Researcher: A tryptophan on a strand marks this site on CoA pyrophosphatase from Actinomycetes, the target of a 75-residue minibinder.

The target sequence, possibly one domain of the enzyme, is: MSGERPGSAAAAQDDTQAPGWLRDLAARAGRPEGTAPWARMLPPGGQPGHRQSAVLLLFAGSHPGDGSGVPADLSILLTERAHTLRSHPGQVSFPGGRAEPLDPDLTATALRETHEEVGVEPASVAVAGRLPPLSLVVSSHDVSPVLGWWARPGRAWAREPREVARVLQVPVADLAHPAHRFRVGHPGGWVGPAFQAEDLVVWGFTAMVLDGILRLGGWELPWDESDVRPVP

The starting binder is: RRYGADYDEMRRVFRKVFYEVAAEELPDWGEEQLEAVFEFIFRKFWDQVLKTGQENDDEDIEDAIRWFLVMFGLL

Structure prediction before any mutation:
Amino acid sequence: MSGERPGSAAAAQDDTQAPGWLRDLAARAGRPEGTAPWARMLPPGGQPGHRQSAVLLLFAGSHPGDGSGVPADLSILLTERAHTLRSHPGQVSFPGGRAEPLDPDLTATALRETHEEVGVEPASVAVAGRLPPLSLVVSSHDVSPVLGWWARPGRAWAREPREVARVLQVPVADLAHPAHRFRVGHPGGWVGPAFQAEDLVVWGFTAMVLDGILRLGGWELPWDESDVRPVP
Amino acid sequence: RRYGADYDEMRRVFRKVFYEVAAEELPDWGEEQLEAVFEFIFRKFWDQVLKTGQENDDEDIEDAIRWFLVMFGLL
């Protein structure tokens, strides 16, 4: 939403454009210095894997009166995986999925999968850019996060209930809140970032992406990094 | 059955459990790709076995495999 000068004869402001702050975030993430939060998740040797997936990091919020900054009520859309799925029922993830041959690019993949899963219309999303493809292993499988702004917010729901149990619009302030941040640990000694989102724990790949987003966006607050809990 | 710091025995059991999990969770993945994931996960697991001296059963092995797959975005 960008109606700060409706009816101005000097310029017709097009509200299909992502906000400046999100476009700036996307630009920073595309530079070498901006990849530091995900440095361990970059493909080996910088080469893309053979298998490509895309996810949509869909931001939404009120339009501030001056249009200059990050909305105080900024939220990001997440999904709870359907409990009938074979793999990790109830895991929290971004909407998204594998690229298909008819997708013209990975942005199209993210928008298509999001519409199928949660009903967000592709035309309602203003895309700001993409993070680098991410991978933690030599699996030849990359996930490309697409940064989007829900310029014309509508309904989001479990449109594909065989894949999605619930849609969550989680305030970024709640993700950043120190009481909602911790680490999950495995008895073998491995640890990763985690977030409390409503009644769910976000961990794994999704949490690593969110952790990096909070840092790149400058939204991270001090939190207790020694708080390690078992996986849910 | 619990397994300790015998590399060849642990690698055989870990491989068996890994491919059982992969058949369930990654059925459309090619053998070369799965082997690369196995090698990476097993190295991490084995390093910890050596560091701690902990014994593991099949359930401990499966739990570790699944943890890494979630961390990698494969689950």

How do they meet?

Modeller: All structures and effects on binding described here are computed predictions, not laboratory measurements. That tryptophan is the target's Trp190, and the binder's second and third helices gather around it. They also reach target Leu136, Val137, His186 and Trp203, while a binder loop meets target Arg51. Each trial is compared with the reference, meaning the best design so far.

Researcher: What does p.Val70Trp do in the binder's third helix?

Modeller: It underperforms the starting design in silico. Val70 rests against target Trp203 and shares a backbone-to-backbone hydrogen bond with target Phe205. With tryptophan, the binder cannot be placed reliably, perhaps because the large ring keeps the backbones apart.

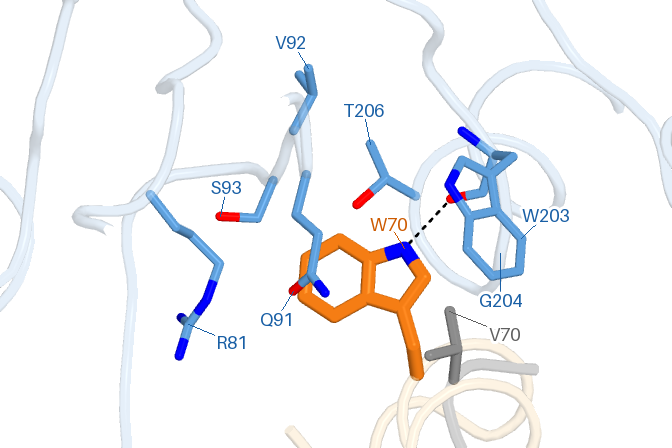
The p.Val70Trp site, with the old side chain gray, the new one orange, and target residues including Trp203 and Gly204 blue. Each close-up shows one of several predicted models, with close polar atoms joined by dashes; only those that persist from model to model count as bonds in the text.

Researcher: And p.Glu25His, in the first helix?

Modeller: It scores far below the reference. Glu25 only grazes target Arg86 and Ser87, and the histidine variant has no dependable placement. Losing a negative charge near an arginine may matter, though such light contacts do not explain the size of the drop.

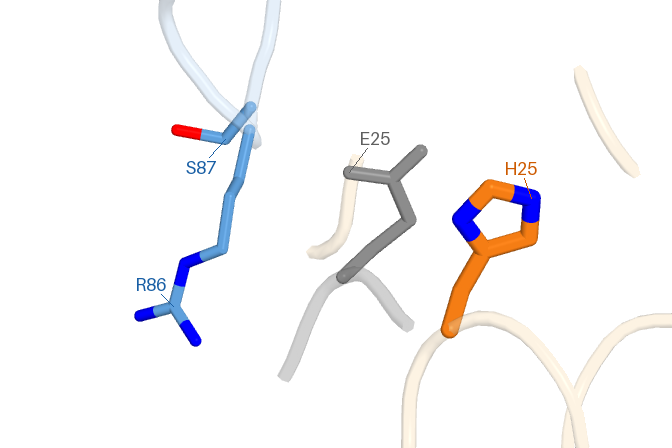
The p.Glu25His mutation beside target Arg86 and Ser87.

Researcher: How does p.Asp63Ser fare in the third helix?

Modeller: Predicted binding is improved, and this variant becomes the reference. Serine hydrogen-bonds to target His186, as aspartate does, while binder Trp67 gains contact with target Val184, Gly185 and Val231. A smaller, uncharged partner for the histidine may let the helix settle closer.

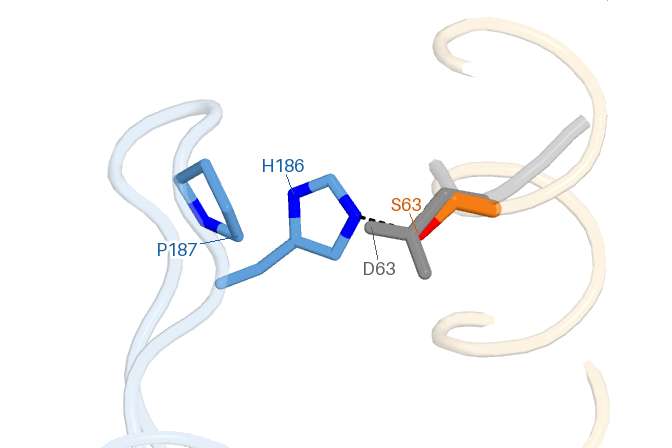
The p.Asp63Ser mutation with target His186 and Pro187.

Researcher: What about p.Trp67Ser, one turn along?

Modeller: It comes out far behind in the prediction. Trp67 spreads across target Val184, Gly185, His186, Trp190, Val191, Trp203 and Val231. With serine, the binder's position becomes uncertain, presumably because a small polar group cannot cover that broad, largely nonpolar surface.

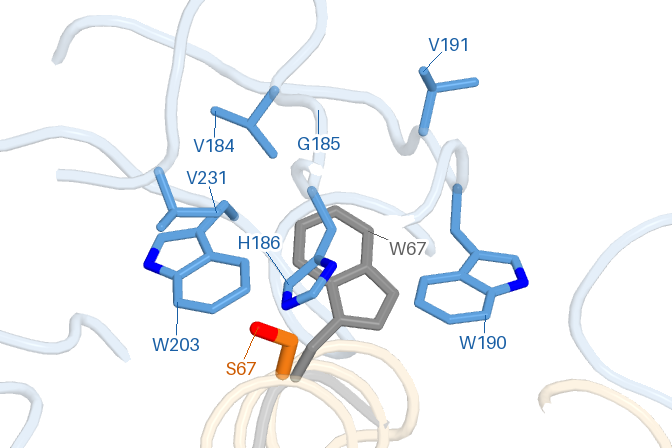
The p.Trp67Ser variant laid onto the earlier pose, among target residues including His186, Trp190 and Trp203.

Researcher: What happens next door with p.Phe68Asp?

Modeller: Predicted binding is greatly reduced. Phe68 lies against target Trp190, and the aspartate variant yields no trustworthy arrangement. The likely cost is removing an aromatic partner while putting a charge in greasy surroundings.

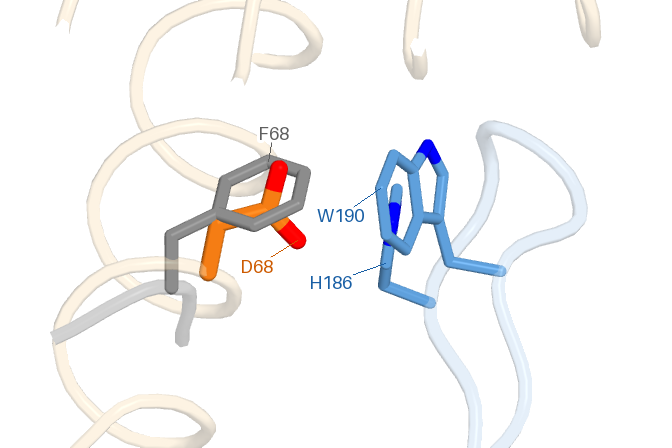
The p.Phe68Asp mutation near target His186 and Trp190.

Researcher: And p.Phe72Ala, at the end of that helix?

Modeller: It outperforms the reference in silico and is carried forward alongside Ser63. Phe72 contacts target Leu136 and Val137, whereas alanine reaches only Leu136. Binder Phe40 now meets Leu136 too, although the backbone of binder Ala64 loses a hydrogen bond to target His186. Removing the ring may relieve crowding and let the second helix fit this target loop.

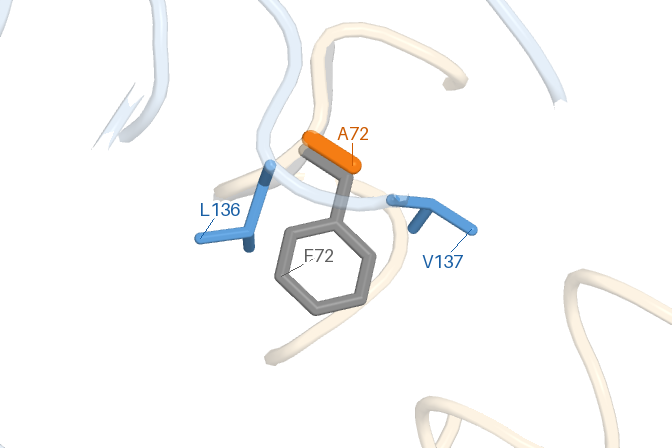
The p.Phe72Ala mutation beside target Leu136 and Val137.

Researcher: What does the same substitution do a turn earlier, as p.Phe68Ala?

Modeller: It is far inferior by the score. The ring that meets target Trp190 is gone, and the complex is no longer modelled with confidence. Since alanine adds no charge, the missing ring is the simplest explanation for both this result and the aspartate one.

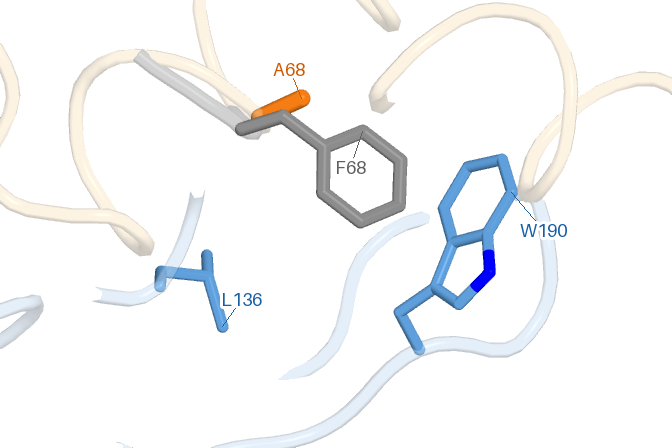
The p.Phe68Ala variant laid onto the earlier pose, with target Leu136 and Trp190.

Researcher: How about p.Val37Met, in the second helix?

Modeller: That scores far below the reference. Val37 sits against target Val137, while the methionine variant has no reliable placement. Both side chains are hydrophobic, so the trouble may be a long chain in a space suited to a short, branched one.

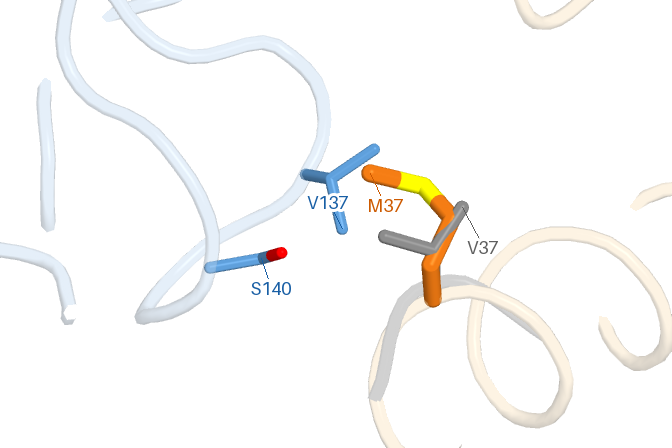
The p.Val37Met variant superimposed on the earlier pose, near target Val137 and Ser140.

Researcher: What comes of p.Met71Val, in the third helix?

Modeller: Predicted binding is essentially unchanged, so methionine stays. Met71 contacts target Trp203, Gly204 and Met208. Valine keeps Met208 and exchanges the others for target Leu136, while binder Trp67 loses touch with target Gly185. One set of hydrophobic contacts seems to substitute for another.

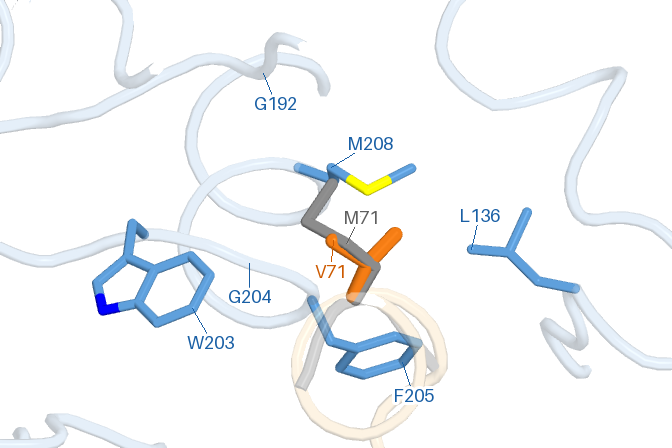
The p.Met71Val mutation among target residues including Leu136, Trp203, Gly204 and Met208.

Researcher: And p.Val37Lys, back in the second helix?

Modeller: It underperforms heavily in silico. The valine's contact with target Val137 gives way to an uncertain complex. A charge beside that nonpolar residue is probably unwelcome, but neutral methionine also fares poorly, so length or shape may be the shared problem.

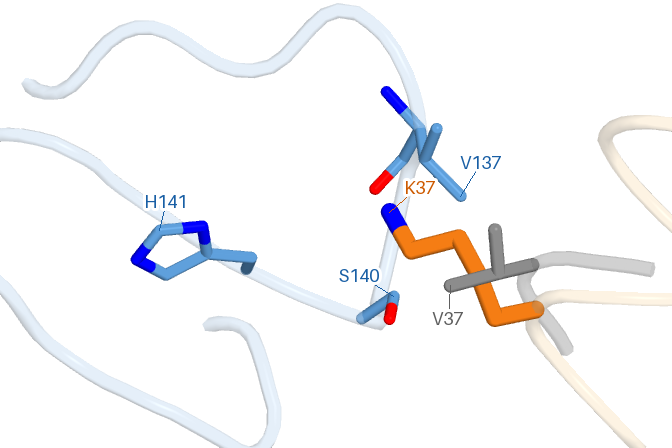
The p.Val37Lys variant laid onto the earlier pose, with target Val137, Ser140 and His141.

Researcher: What does p.Leu75Lys do at the binder's C-terminus?

Modeller: It scores about level with the reference and is not kept. Leu75 leans on target Ser87, whereas lysine finds no lasting partner. That suggests the leucine's contact with this polar loop contributes little.

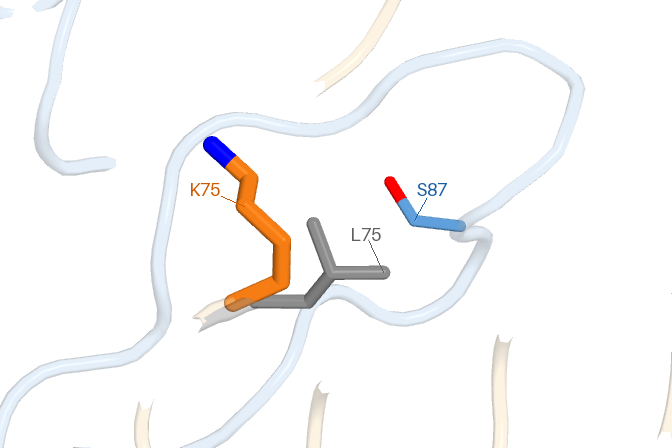
The p.Leu75Lys mutation near target Ser87.

Researcher: How does p.Ala64Leu compare, in the third helix?

Modeller: It comes out far behind in the prediction. Ala64 nestles against target Trp190. Leucine retains that contact, touches target His186 and hydrogen-bonds to it through the backbone. However, binder Phe45 loses Trp190, and binder Ser63 loses its backbone bond to His186. The added bulk appears to displace its neighbours, outweighing its own new contacts.

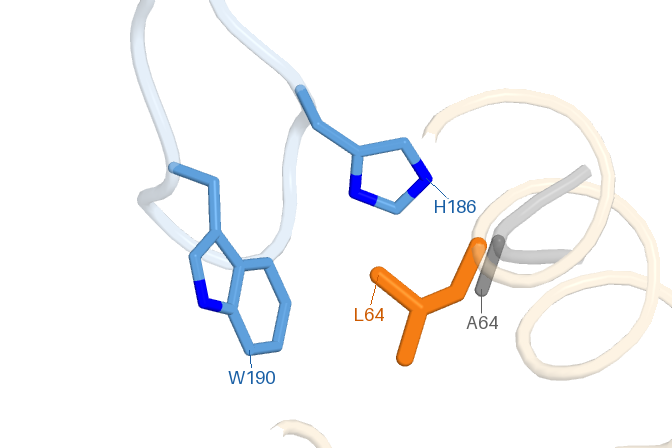
The p.Ala64Leu mutation with target His186 and Trp190.

Researcher: What about p.Leu75Arg, in the tail?

Modeller: Predicted binding is about unchanged, and leucine stays. Arginine gives up target Ser87 and only brushes target Arg81 and Gln91. Elsewhere, binder Ala64 gains a backbone hydrogen bond to target His186 and binder Arg66 meets target His88, while binder Val37 loses target Val137. As with lysine, the terminal side chain seems to matter little.

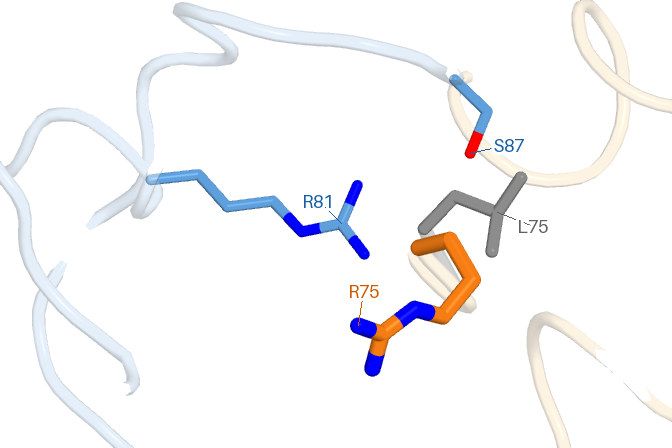
The p.Leu75Arg mutation near target Arg81 and Ser87.

Researcher: And p.Ala64Thr, in the third helix?

Modeller: It is inferior to the reference by the score. Like alanine, threonine contacts target Trp190, and it adds a backbone hydrogen bond to target His186. Binder Gln33 also gains a hydrogen bond to target Arg51. Yet binder Phe45 again parts from Trp190. Threonine is smaller than leucine and costs less, which fits a tight limit on space.

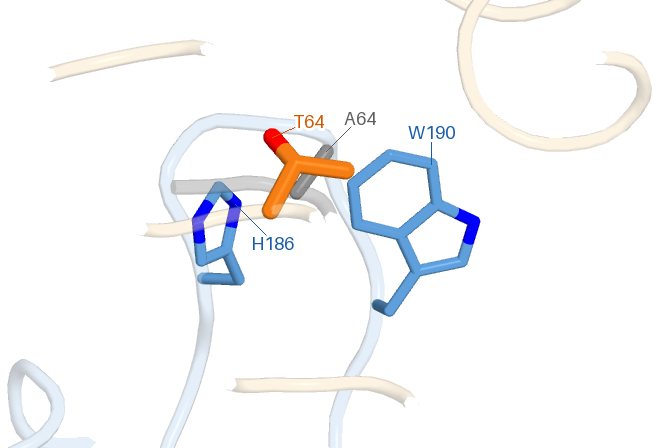
The p.Ala64Thr mutation beside target His186 and Trp190.

Researcher: What follows from p.Gln33Arg, in the second helix?

Modeller: Predicted binding is sharply reduced. Gln33 lies against target His50 and Arg51. Arginine meets target Ser140 instead, and binder Trp29 loses its contact with Arg51. Repulsion between the new positive charge and Arg51 plausibly disturbs this edge of the interface.

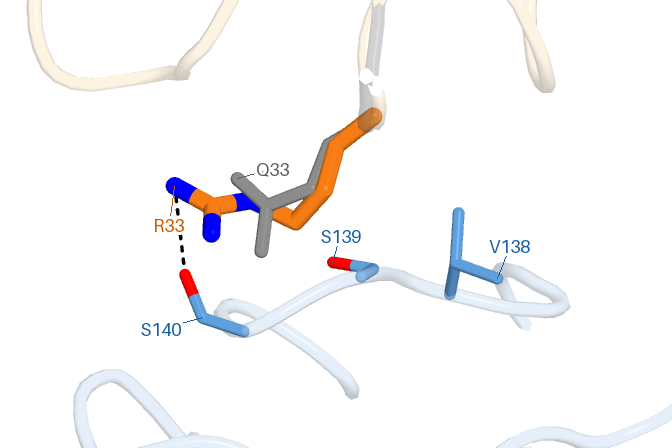
The p.Gln33Arg site, with the old binder laid onto the new pose near target Val138, Ser139 and Ser140.

Researcher: How does p.Gly73Leu fare, just past the third helix?

Modeller: It scores far below the reference. Gly73 only skims target His141 and Phe205, and the leucine variant cannot be positioned with confidence. Those faint contacts explain little. There may be no room for a side chain, or the tail may need a backbone turn that glycine makes more easily.

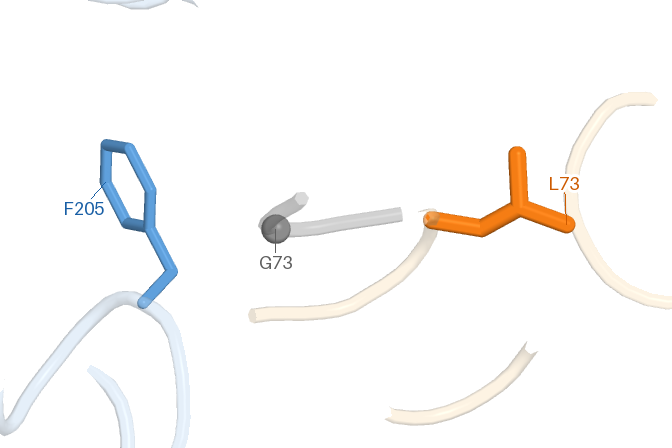
The p.Gly73Leu variant laid onto the earlier pose, beside target Phe205.

Researcher: Which design ranks highest overall?

Modeller: The one carrying p.Asp63Ser and p.Phe72Ala. It comes out far ahead of the start in the prediction, with a confidently modelled interface.

Its sequence is: RRYGADYDEMRRVFRKVFYEVAAEELPDWGEEQLEAVFEFIFRKFWDQVLKTGQENDDEDIESAIRWFLVMAGLL

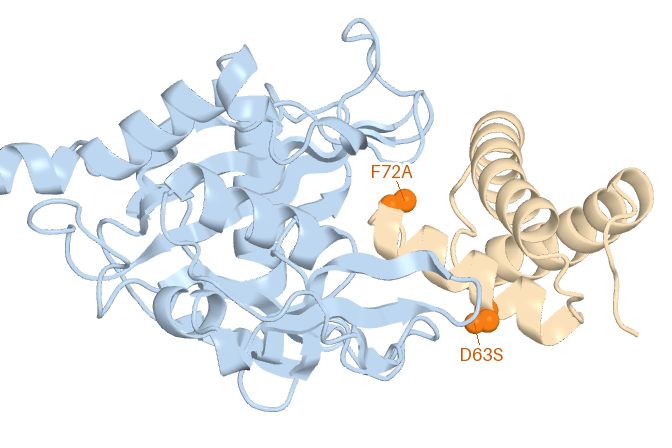
The whole final complex, with the target pale blue, the binder pale orange, and binder Ser63 and Ala72 as orange spheres.

Researcher: What does this target want from a binder?

Modeller: The predictions favor an aromatic core, with binder Trp67 spanning the surface around target His186, Trp190 and Trp203, and binder Phe68 against Trp190. Around that core they favor compact side chains on the binder: Ser63 to hydrogen-bond with His186, Ala64 apparently leaving room for Phe45, Val70 beside Trp203, and Val37 and Ala72 facing the target's Leu136 and Val137 loop. Glycine is preferred at binder position 73.

At the positively charged rim, they favor binder Glu25 near target Arg86 and neutral Gln33 near target Arg51. Binder position 71 accepts methionine or valine, and position 75 accepts leucine, lysine or arginine. The changes to avoid, by these predictions, are stripping the rings from 67 or 68, enlarging 37, 64, 70 or 73, and placing histidine at 25 or arginine at 33.